Researcher: The target is a fimbrial protein from Burkholderia pseudomallei: GATAFDISVSCDEYAGNVVTSFEHGPTANENGNLDVEDPNDGQSATGVQIQLVNGDVSPIKVGDLSTMKTVPVEASTPTPIPFFARYYATGKSGAGKVRTHVTFVIQML

The starting nanobody, numbered sequentially like the target, is: QVQLVESGGGLVQAGGSLRLSCAASGFTVSLAWMAWYRQAPGKEREWVAAIWALIDTTKYADSVKGRFTISRDNAKNTVYLQMNSLKPEDTAVYYCYVQGPDNYWGQGTQVTVSA

This is the structural model for those sequences.
């Protein structure tokens, strides 16, 4: 299944479009997905990655701005930017803990 | 082509209720993130409620929590906003929104809450 989350944006004096950019960091991989942290600790899940997905269910490639959606925001009002996180199988899955992380930047357009 | 058509707005006394509808075509409601926004005269448009239809998860702005409920009917390809305990400050044009390749908005429906 998928897990919904959002990033809520409130800009004091800006009204217009914003875009979220997930940055390439230690967990980002060649598939554009996120790796499970601590893969060799004997407790972490194997054979899976975490894929980020836009609110319209289109996949995100981490580090690739062309896969992100623009969202209209209004001055001084919170606006959610929707996402999903889902498991992406890379082989035979092994049970375990799933932890990952990614940095994001909000760009005003 | 994506189209959103709102209905159900009107004049209501404070404390009353209205149900807004957003009939969608050109996409499947059950897969989409959809939201209601509103804009009062002289104010910025603000987000009100959202539904992650794929997993049936909802979220609300603080100003409407406990009073408004967003829901969907997949058979009618429609999203609803049930508005209870209405206050004069809820007076606004209400817009339906869906995220897609572009930002898609309905034409809006006026809600007026009299004191």
């Amino acid at each position: 299944g998928a897990t919904a989350f959002d990033i809520s944006v409130s800009c004091d004096e800006y009204a217009g479009n914003v875009v979220t950019s997930f940055e390439h960091g230690p967990t980002a991989n060649e598939n554009g997905n996120l790796d499970v942290e601590d893969p060799n600790d004997g407790q972490s899940a194997t054979g899976v990655q975490i894929q980020l997905v836009n609110g319209d269910v289109s996949p995100i490639k981490v580090g690739d701005l062309s896969t992100m959606k623009t969202v209209p925001v209004e001055a001084s009002t919170p606006t959610p930017i929707p996402f999903f996180a889902r498991y992406y199988a890379t082989g035979k899955s092994g049970a375990g803990k799933v932890r990952t992380h990614v940095t994001f930047v909000i760009q005003m357009l | 082509q994506v189209q959103l058509v709102e209905s159900g707005g009107g004049l209501v006394q404070a404390g009353g209720s209205l149900r807004l509808s957003c009939a969608a075509s050109g996409f499947t409601v059950s897969l989409a993130w959809m939201a209601w926004y509103r804009q009062a005269p002289g104010k910025e448009r603000e987000w009100v409620a959202a539904i992650w239809a794929l997993i049936d998860t909802t979220k609300y702005a603080d100003s409407v929590k406990g009073r408004f409920t967003i829901s969907r009917d997949n058979a009618k390809n429609t999203v609803y906003l049930q508005m209870n305990s209405l206050k004069p400050e809820d007076t606004a044009v209400y817009y339906c929104y869906v995220q897609g390749p572009d930002n898609y908005w309905g034409q809006g429906t006026q809600v007026t809450v009299s004191a």

Modeller: All structures and binding outcomes here are computed, not measured.

Researcher: The first step is W52F in the binder's CDR2. W52 rests against target A4, D6, P82 and F84 and hydrogen-bonds to the backbone of F83. Is the substitution deleterious?

Modeller: Yes, severely so in the prediction, and no reliable complex emerges. Phenylalanine is smaller and lacks the indole NH, so it probably cannot both cover these strands and bond to them.

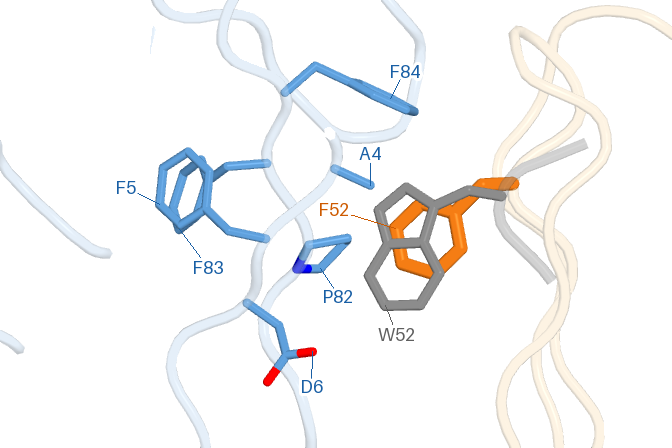
W52F near target A4, D6, P82, F83 and F84, with the old side chain gray, the new one orange and target residues blue. The close-ups each come from a single predicted structure, whose polar contacts are dashed; the description keeps to bonds found in a majority of the models.

Researcher: Next come A32I, K59S and Y97L. A32 grazes target G55, K59 forms a salt bridge with target D6 and a hydrogen bond with S8, and Y97 lies against target P72. Does the binder attach better?

Modeller: No, it is predicted to attach far less well, with no dependable placement. Losing the charge pair or the ring against proline could be responsible.

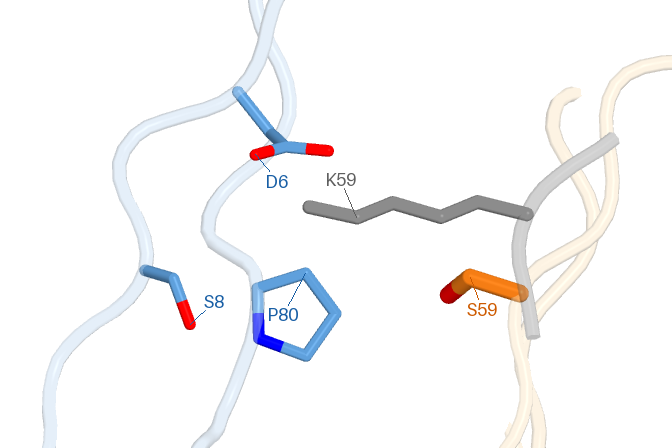
K59S near target D6, S8 and P80.

Researcher: Were the binder to carry A53P, at a CDR2 position with no consistent target contact, how would it fare?

Modeller: Far better in the prediction, so this becomes the working design. P53 nestles against target V57 and F84, although W33 loses its backbone bond to target G55, and L54 and I55 give up some packing. Proline plausibly fills a hydrophobic gap while stiffening the loop.

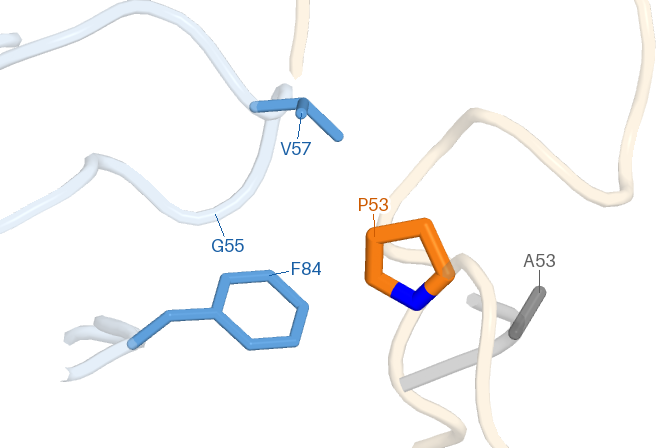
A53P near target G55, V57 and F84.

Researcher: How does a variant with W33G, T57A and N103E fare? W33 covers target G55, P80 and P82, T57 touches target A4, and N103 hydrogen-bonds to the backbone of target T70.

Modeller: It is predicted to fare much worse, with no trustworthy complex. Glycine removes a whole aromatic surface, and glutamate cannot donate a hydrogen bond as asparagine can. Either might matter.

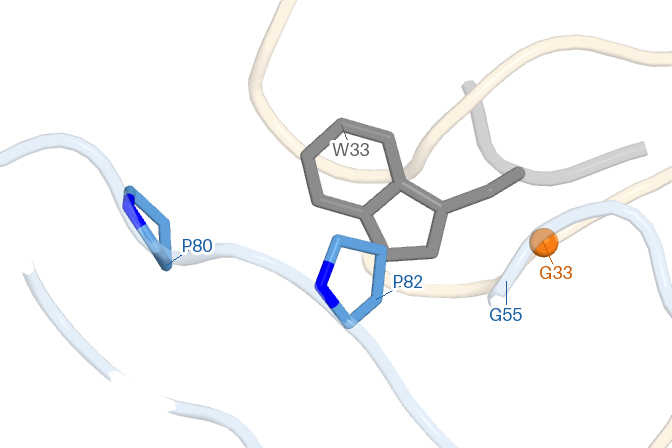
W33G near target G55, P80 and P82.

Researcher: Which way do L31T, W33Y and Q99L shift affinity? L31 brushes target D56 and V57, W33 has the contacts just described, and Q99 in CDR3 hydrogen-bonds to the backbone of target G55 and D56.

Modeller: Predicted affinity rises, and all three enter the working design. T31 stays peripheral, Y33 keeps target G55 and P82, and L99 lies against G55, D56 and P82. Binder Y37 now meets target E74, K59 bonds to S8, and binder E44 no longer crowds the like-charged E74. Nonpolar packing at 99 may outweigh the lost bonds, but no single substitution can take the credit.

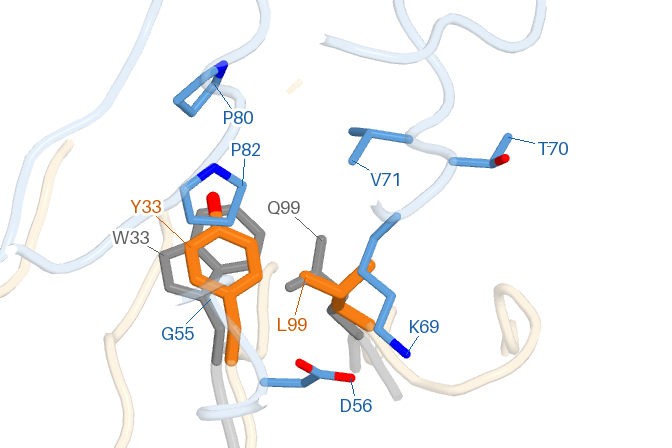
Q99L and W33Y near target G55, D56, K69, P80 and P82.

Researcher: Are Y33F, T57S and K59S deleterious? Y33 contacts target G55 and P82, T57 meets A4, and K59 binds D6 and S8.

Modeller: Yes, predicted binding falls sharply. F33 retains only target P82, S57 has no lasting contact, and S59 merely skims P80. W52 also loses its bond to target F83, and L99 its contact with D56. Shorter side chains probably loosen the grip along the strands.

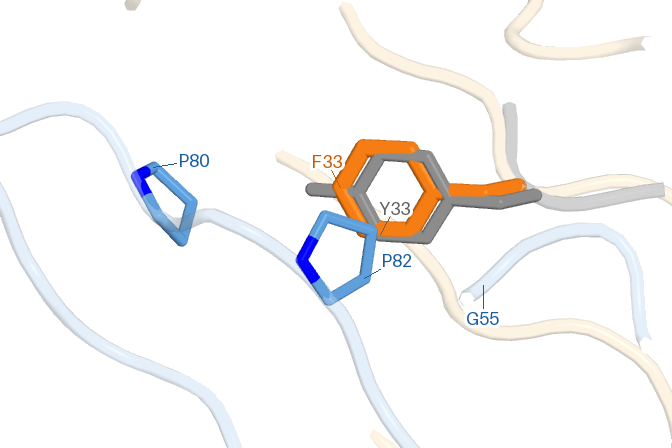
Y33F near target G55, P80 and P82.

Researcher: Does the binder attach better with Y33I, L99I and N103H? Y33 and L99 share target G55 and P82, L99 also reaches D56, and N103 bonds to target T70 and touches P72.

Modeller: No, modelled attachment is far weaker, and the placement is uncertain. Isoleucine branches close to the backbone and may fit poorly where a ring and a leucine lie.

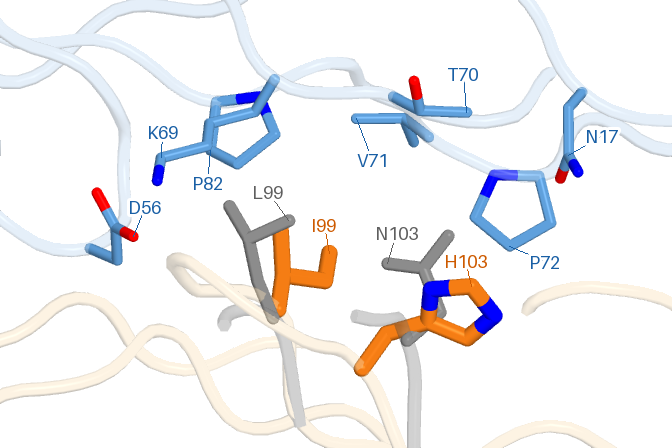
L99I and N103H, overlaid on the earlier design's pose, near target D56, K69, T70, P72 and P82.

Researcher: How would the binder fare with A32Y, Y33W and L99Q? A32 has no regular contact, while Y33 and L99 sit on target G55 and P82.

Modeller: Likely worse than the working design. Y32 reaches target D56, W33 regains P80 and its backbone bond to G55, and Q99 bonds to G55. However, the Y37 contact with target E74 and the K59 bond to S8 vanish, and binder E44 approaches E74 again. This supports pairing Y33 with L99, though Y32 clouds the comparison.

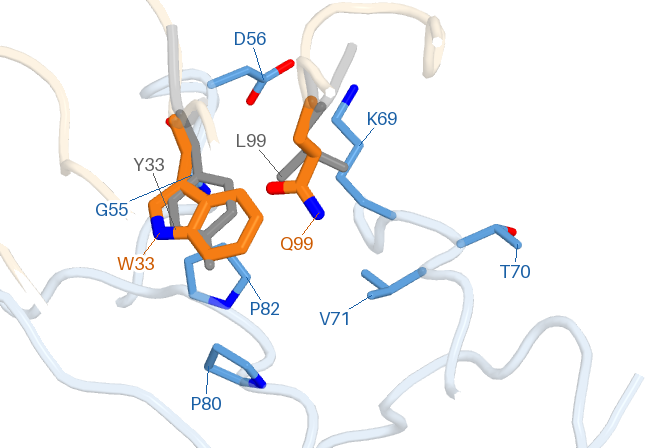
L99Q and Y33W near target G55, D56, K69, P80 and P82.

Researcher: How does the W52N, I55L and N103K variant compare? W52 spans the strands around target F83, I55 leans on target F84, and N103 contacts T70 and P72.

Modeller: It is predicted to fare far worse, without a credible complex. Asparagine can hydrogen-bond but offers little of tryptophan's surface, which may be explanation enough.

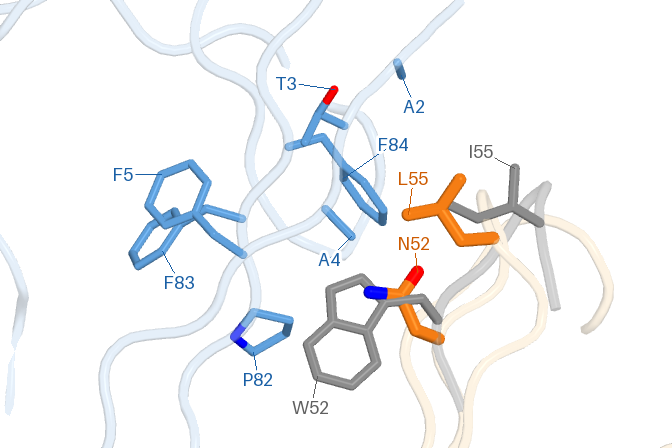
W52N and I55L near target A4, P82, F83 and F84.

Researcher: Predict the direction for Y33F, K59L and N103G. The old residues contact target G55 and P82, D6 and S8, and T70 and P72, respectively.

Modeller: Steeply downward in the prediction, with no settled pose. Each substitution removes a polar group, and the loss of lysine's charge beside target D6 is one plausible cause.

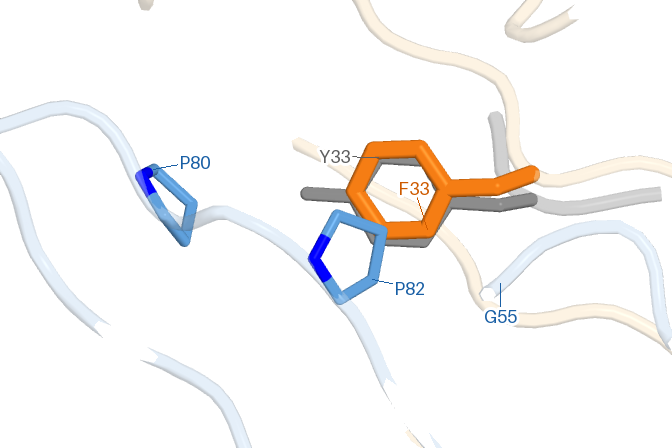
Y33F near target G55, P80 and P82.

Researcher: Are K59L, Y97S and G100S deleterious? K59 pairs with target D6, Y97 covers P72, and G100 lightly touches D56 and K69.

Modeller: Yes, strongly so by computation, and the binder finds no convincing position. Leucine cannot form the salt bridge, and serine probably leaves target P72 poorly covered.

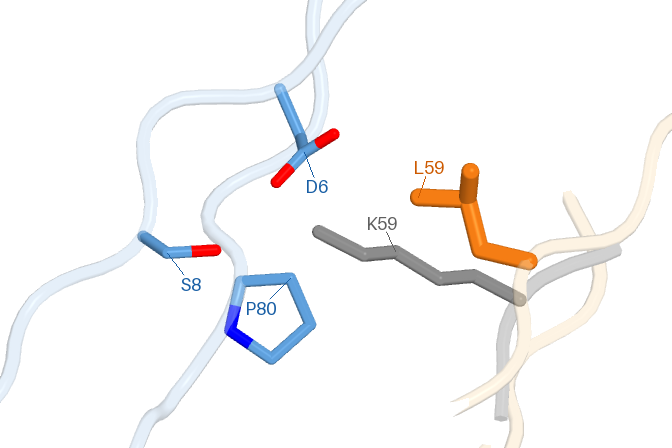
K59L near target D6, S8 and P80.

Researcher: Does P101G alone make it attach better? This CDR3 proline only grazes target K69.

Modeller: No, it is predicted to attach about as before, so the working design keeps proline. G101 just brushes target D56 and K69, apparently trading one marginal contact for another.

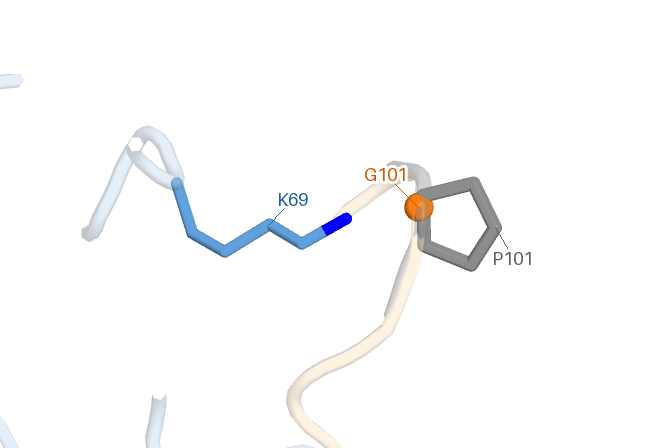
P101G near target K69.

Researcher: How would the current working design fare with W52F? W52 still touches target A4, D6, P82 and F84 and bonds to F83.

Modeller: Likely far worse. F52 keeps target A4, P82 and F84 but loses D6 and the backbone bond. Binder Y37, E46 and K59 also lose packing on target E74, T77 and D6. The indole seems to seat the wider interface.

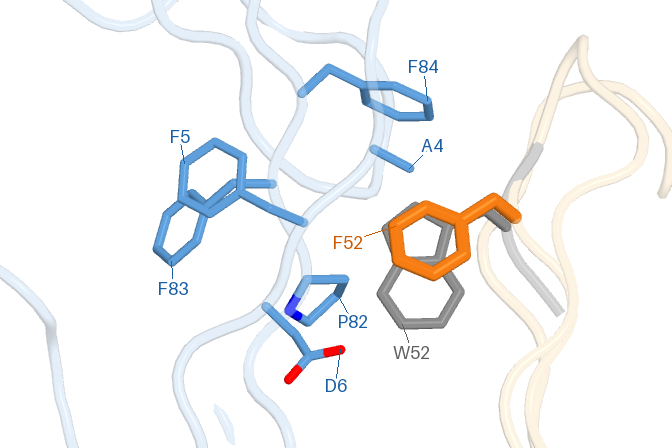
W52F near target A4, D6, P82, F83 and F84.

Researcher: How do T57W, Y97L and L99Y fare together? T57 meets target A4, Y97 meets P72, and L99 meets G55, D56 and P82.

Modeller: Much worse in the prediction, with no reliable arrangement. The two large rings may crowd their sites, while leucine may suit target P72 less than tyrosine does.

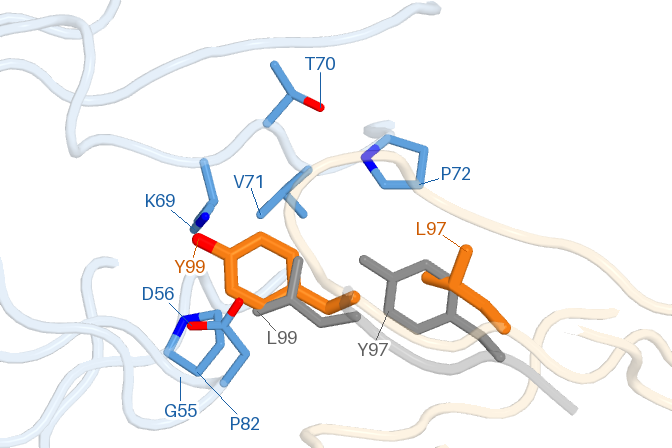
L99Y and Y97L near target G55, D56, K69, P72 and P82.

Researcher: Which way does affinity move with Y33N, Y97D and N103T? The tyrosines rest on target P82 and P72, respectively, and N103 bonds to target T70.

Modeller: Computed affinity drops heavily, and the pose is unresolved. Aromatic faces pack well against proline rings, and small polar side chains are probably poor replacements.

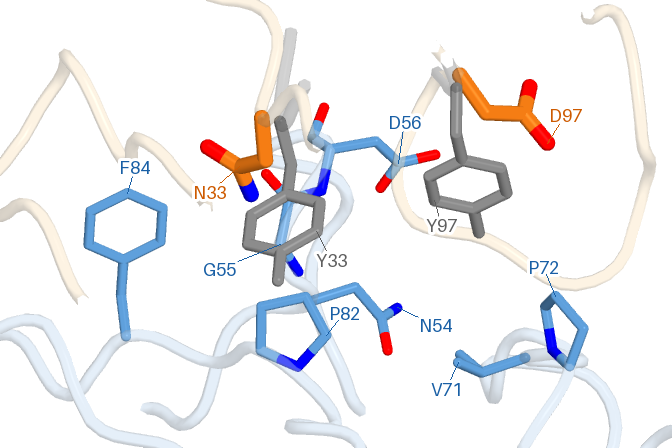
Y33N and Y97D, overlaid on the earlier design's pose, near target G55, P72 and P82.

Researcher: Are T31E, G100S and P101G deleterious? All three positions make only glancing contact, T31 with target D56 and V57, G100 with D56 and K69, and P101 with K69.

Modeller: No, they are predicted to be advantageous and join the working design. E31 and S100 remain marginal, but the G101 backbone hydrogen-bonds to target D56 and K69, and L99 gains K69. Since P101G alone is neutral, its companions presumably contribute, perhaps with serine reshaping the loop.

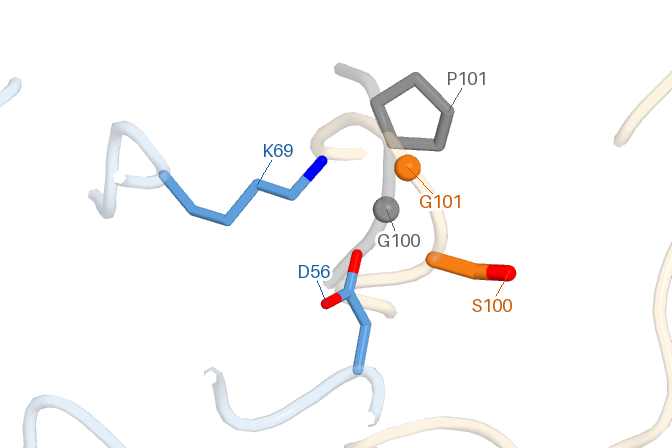
P101G and G100S near target D56 and K69.

Researcher: Does the binder attach better with P53A, I55T and G101P? P53 contacts target G55, V57 and F84, I55 contacts A4 and F84, and G101 bonds to D56 and K69.

Modeller: No, predicted binding is about the same, and the working design stands. A53 keeps only target F84, T55 skims A2, A4 and F84, and P101 retains a backbone bond to K69. W52 gains a bond to the backbone of target F5, while K59 loses S8. The contacts do not clearly explain why losing P53 is tolerated here.

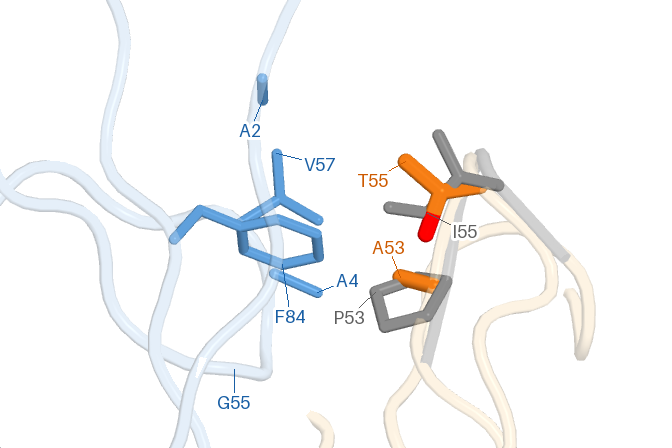
P53A and I55T near target A2, A4, G55, V57 and F84.

Researcher: Which design is best overall?

Modeller: The one carrying L31E, W33Y, A53P, Q99L, G100S and P101G, predicted to bind far better than the start, with a confidently modelled interface: QVQLVESGGGLVQAGGSLRLSCAASGFTVSEAYMAWYRQAPGKEREWVAAIWPLIDTTKYADSVKGRFTISRDNAKNTVYLQMNSLKPEDTAVYYCYVLSGDNYWGQGTQVTVSA

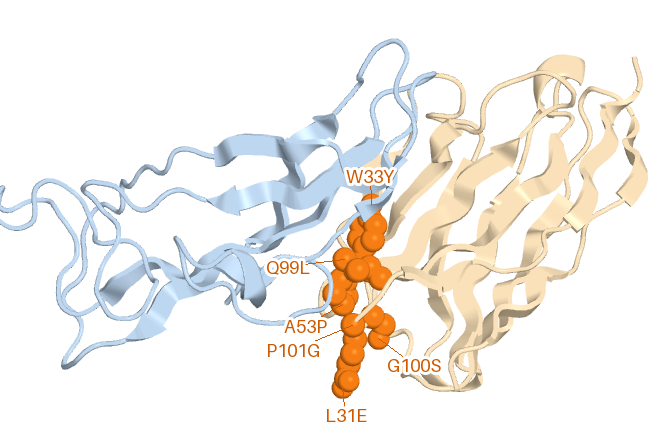
The final complex, with the target pale blue, the binder pale orange and side chains that differ from the start as orange spheres.

Researcher: What does this target want from a binder?

Modeller: The predictions most clearly favor tryptophan at binder position 52, covering the strands and bonding to the backbone of target F83. Proline at 53, against target V57 and F84, helps greatly on its own, though it is dispensable in one later combination.

Evidence from combined substitutions favors Y33 and L99 around target G55 and P82, positively charged K59 at target D6, aromatic Y97 on target P72, and N103 bonding to target T70. It also favors a CDR3 backbone that reaches target D56 and K69. Framework Y37, R45, E46, W47 and W105 complete the modelled interface, with R45 balancing the charge of target E74.

The predictions argue against shrinking W52 and, less directly, against removing the charge at 59, stripping the rings from 33 or 97, or replacing N103.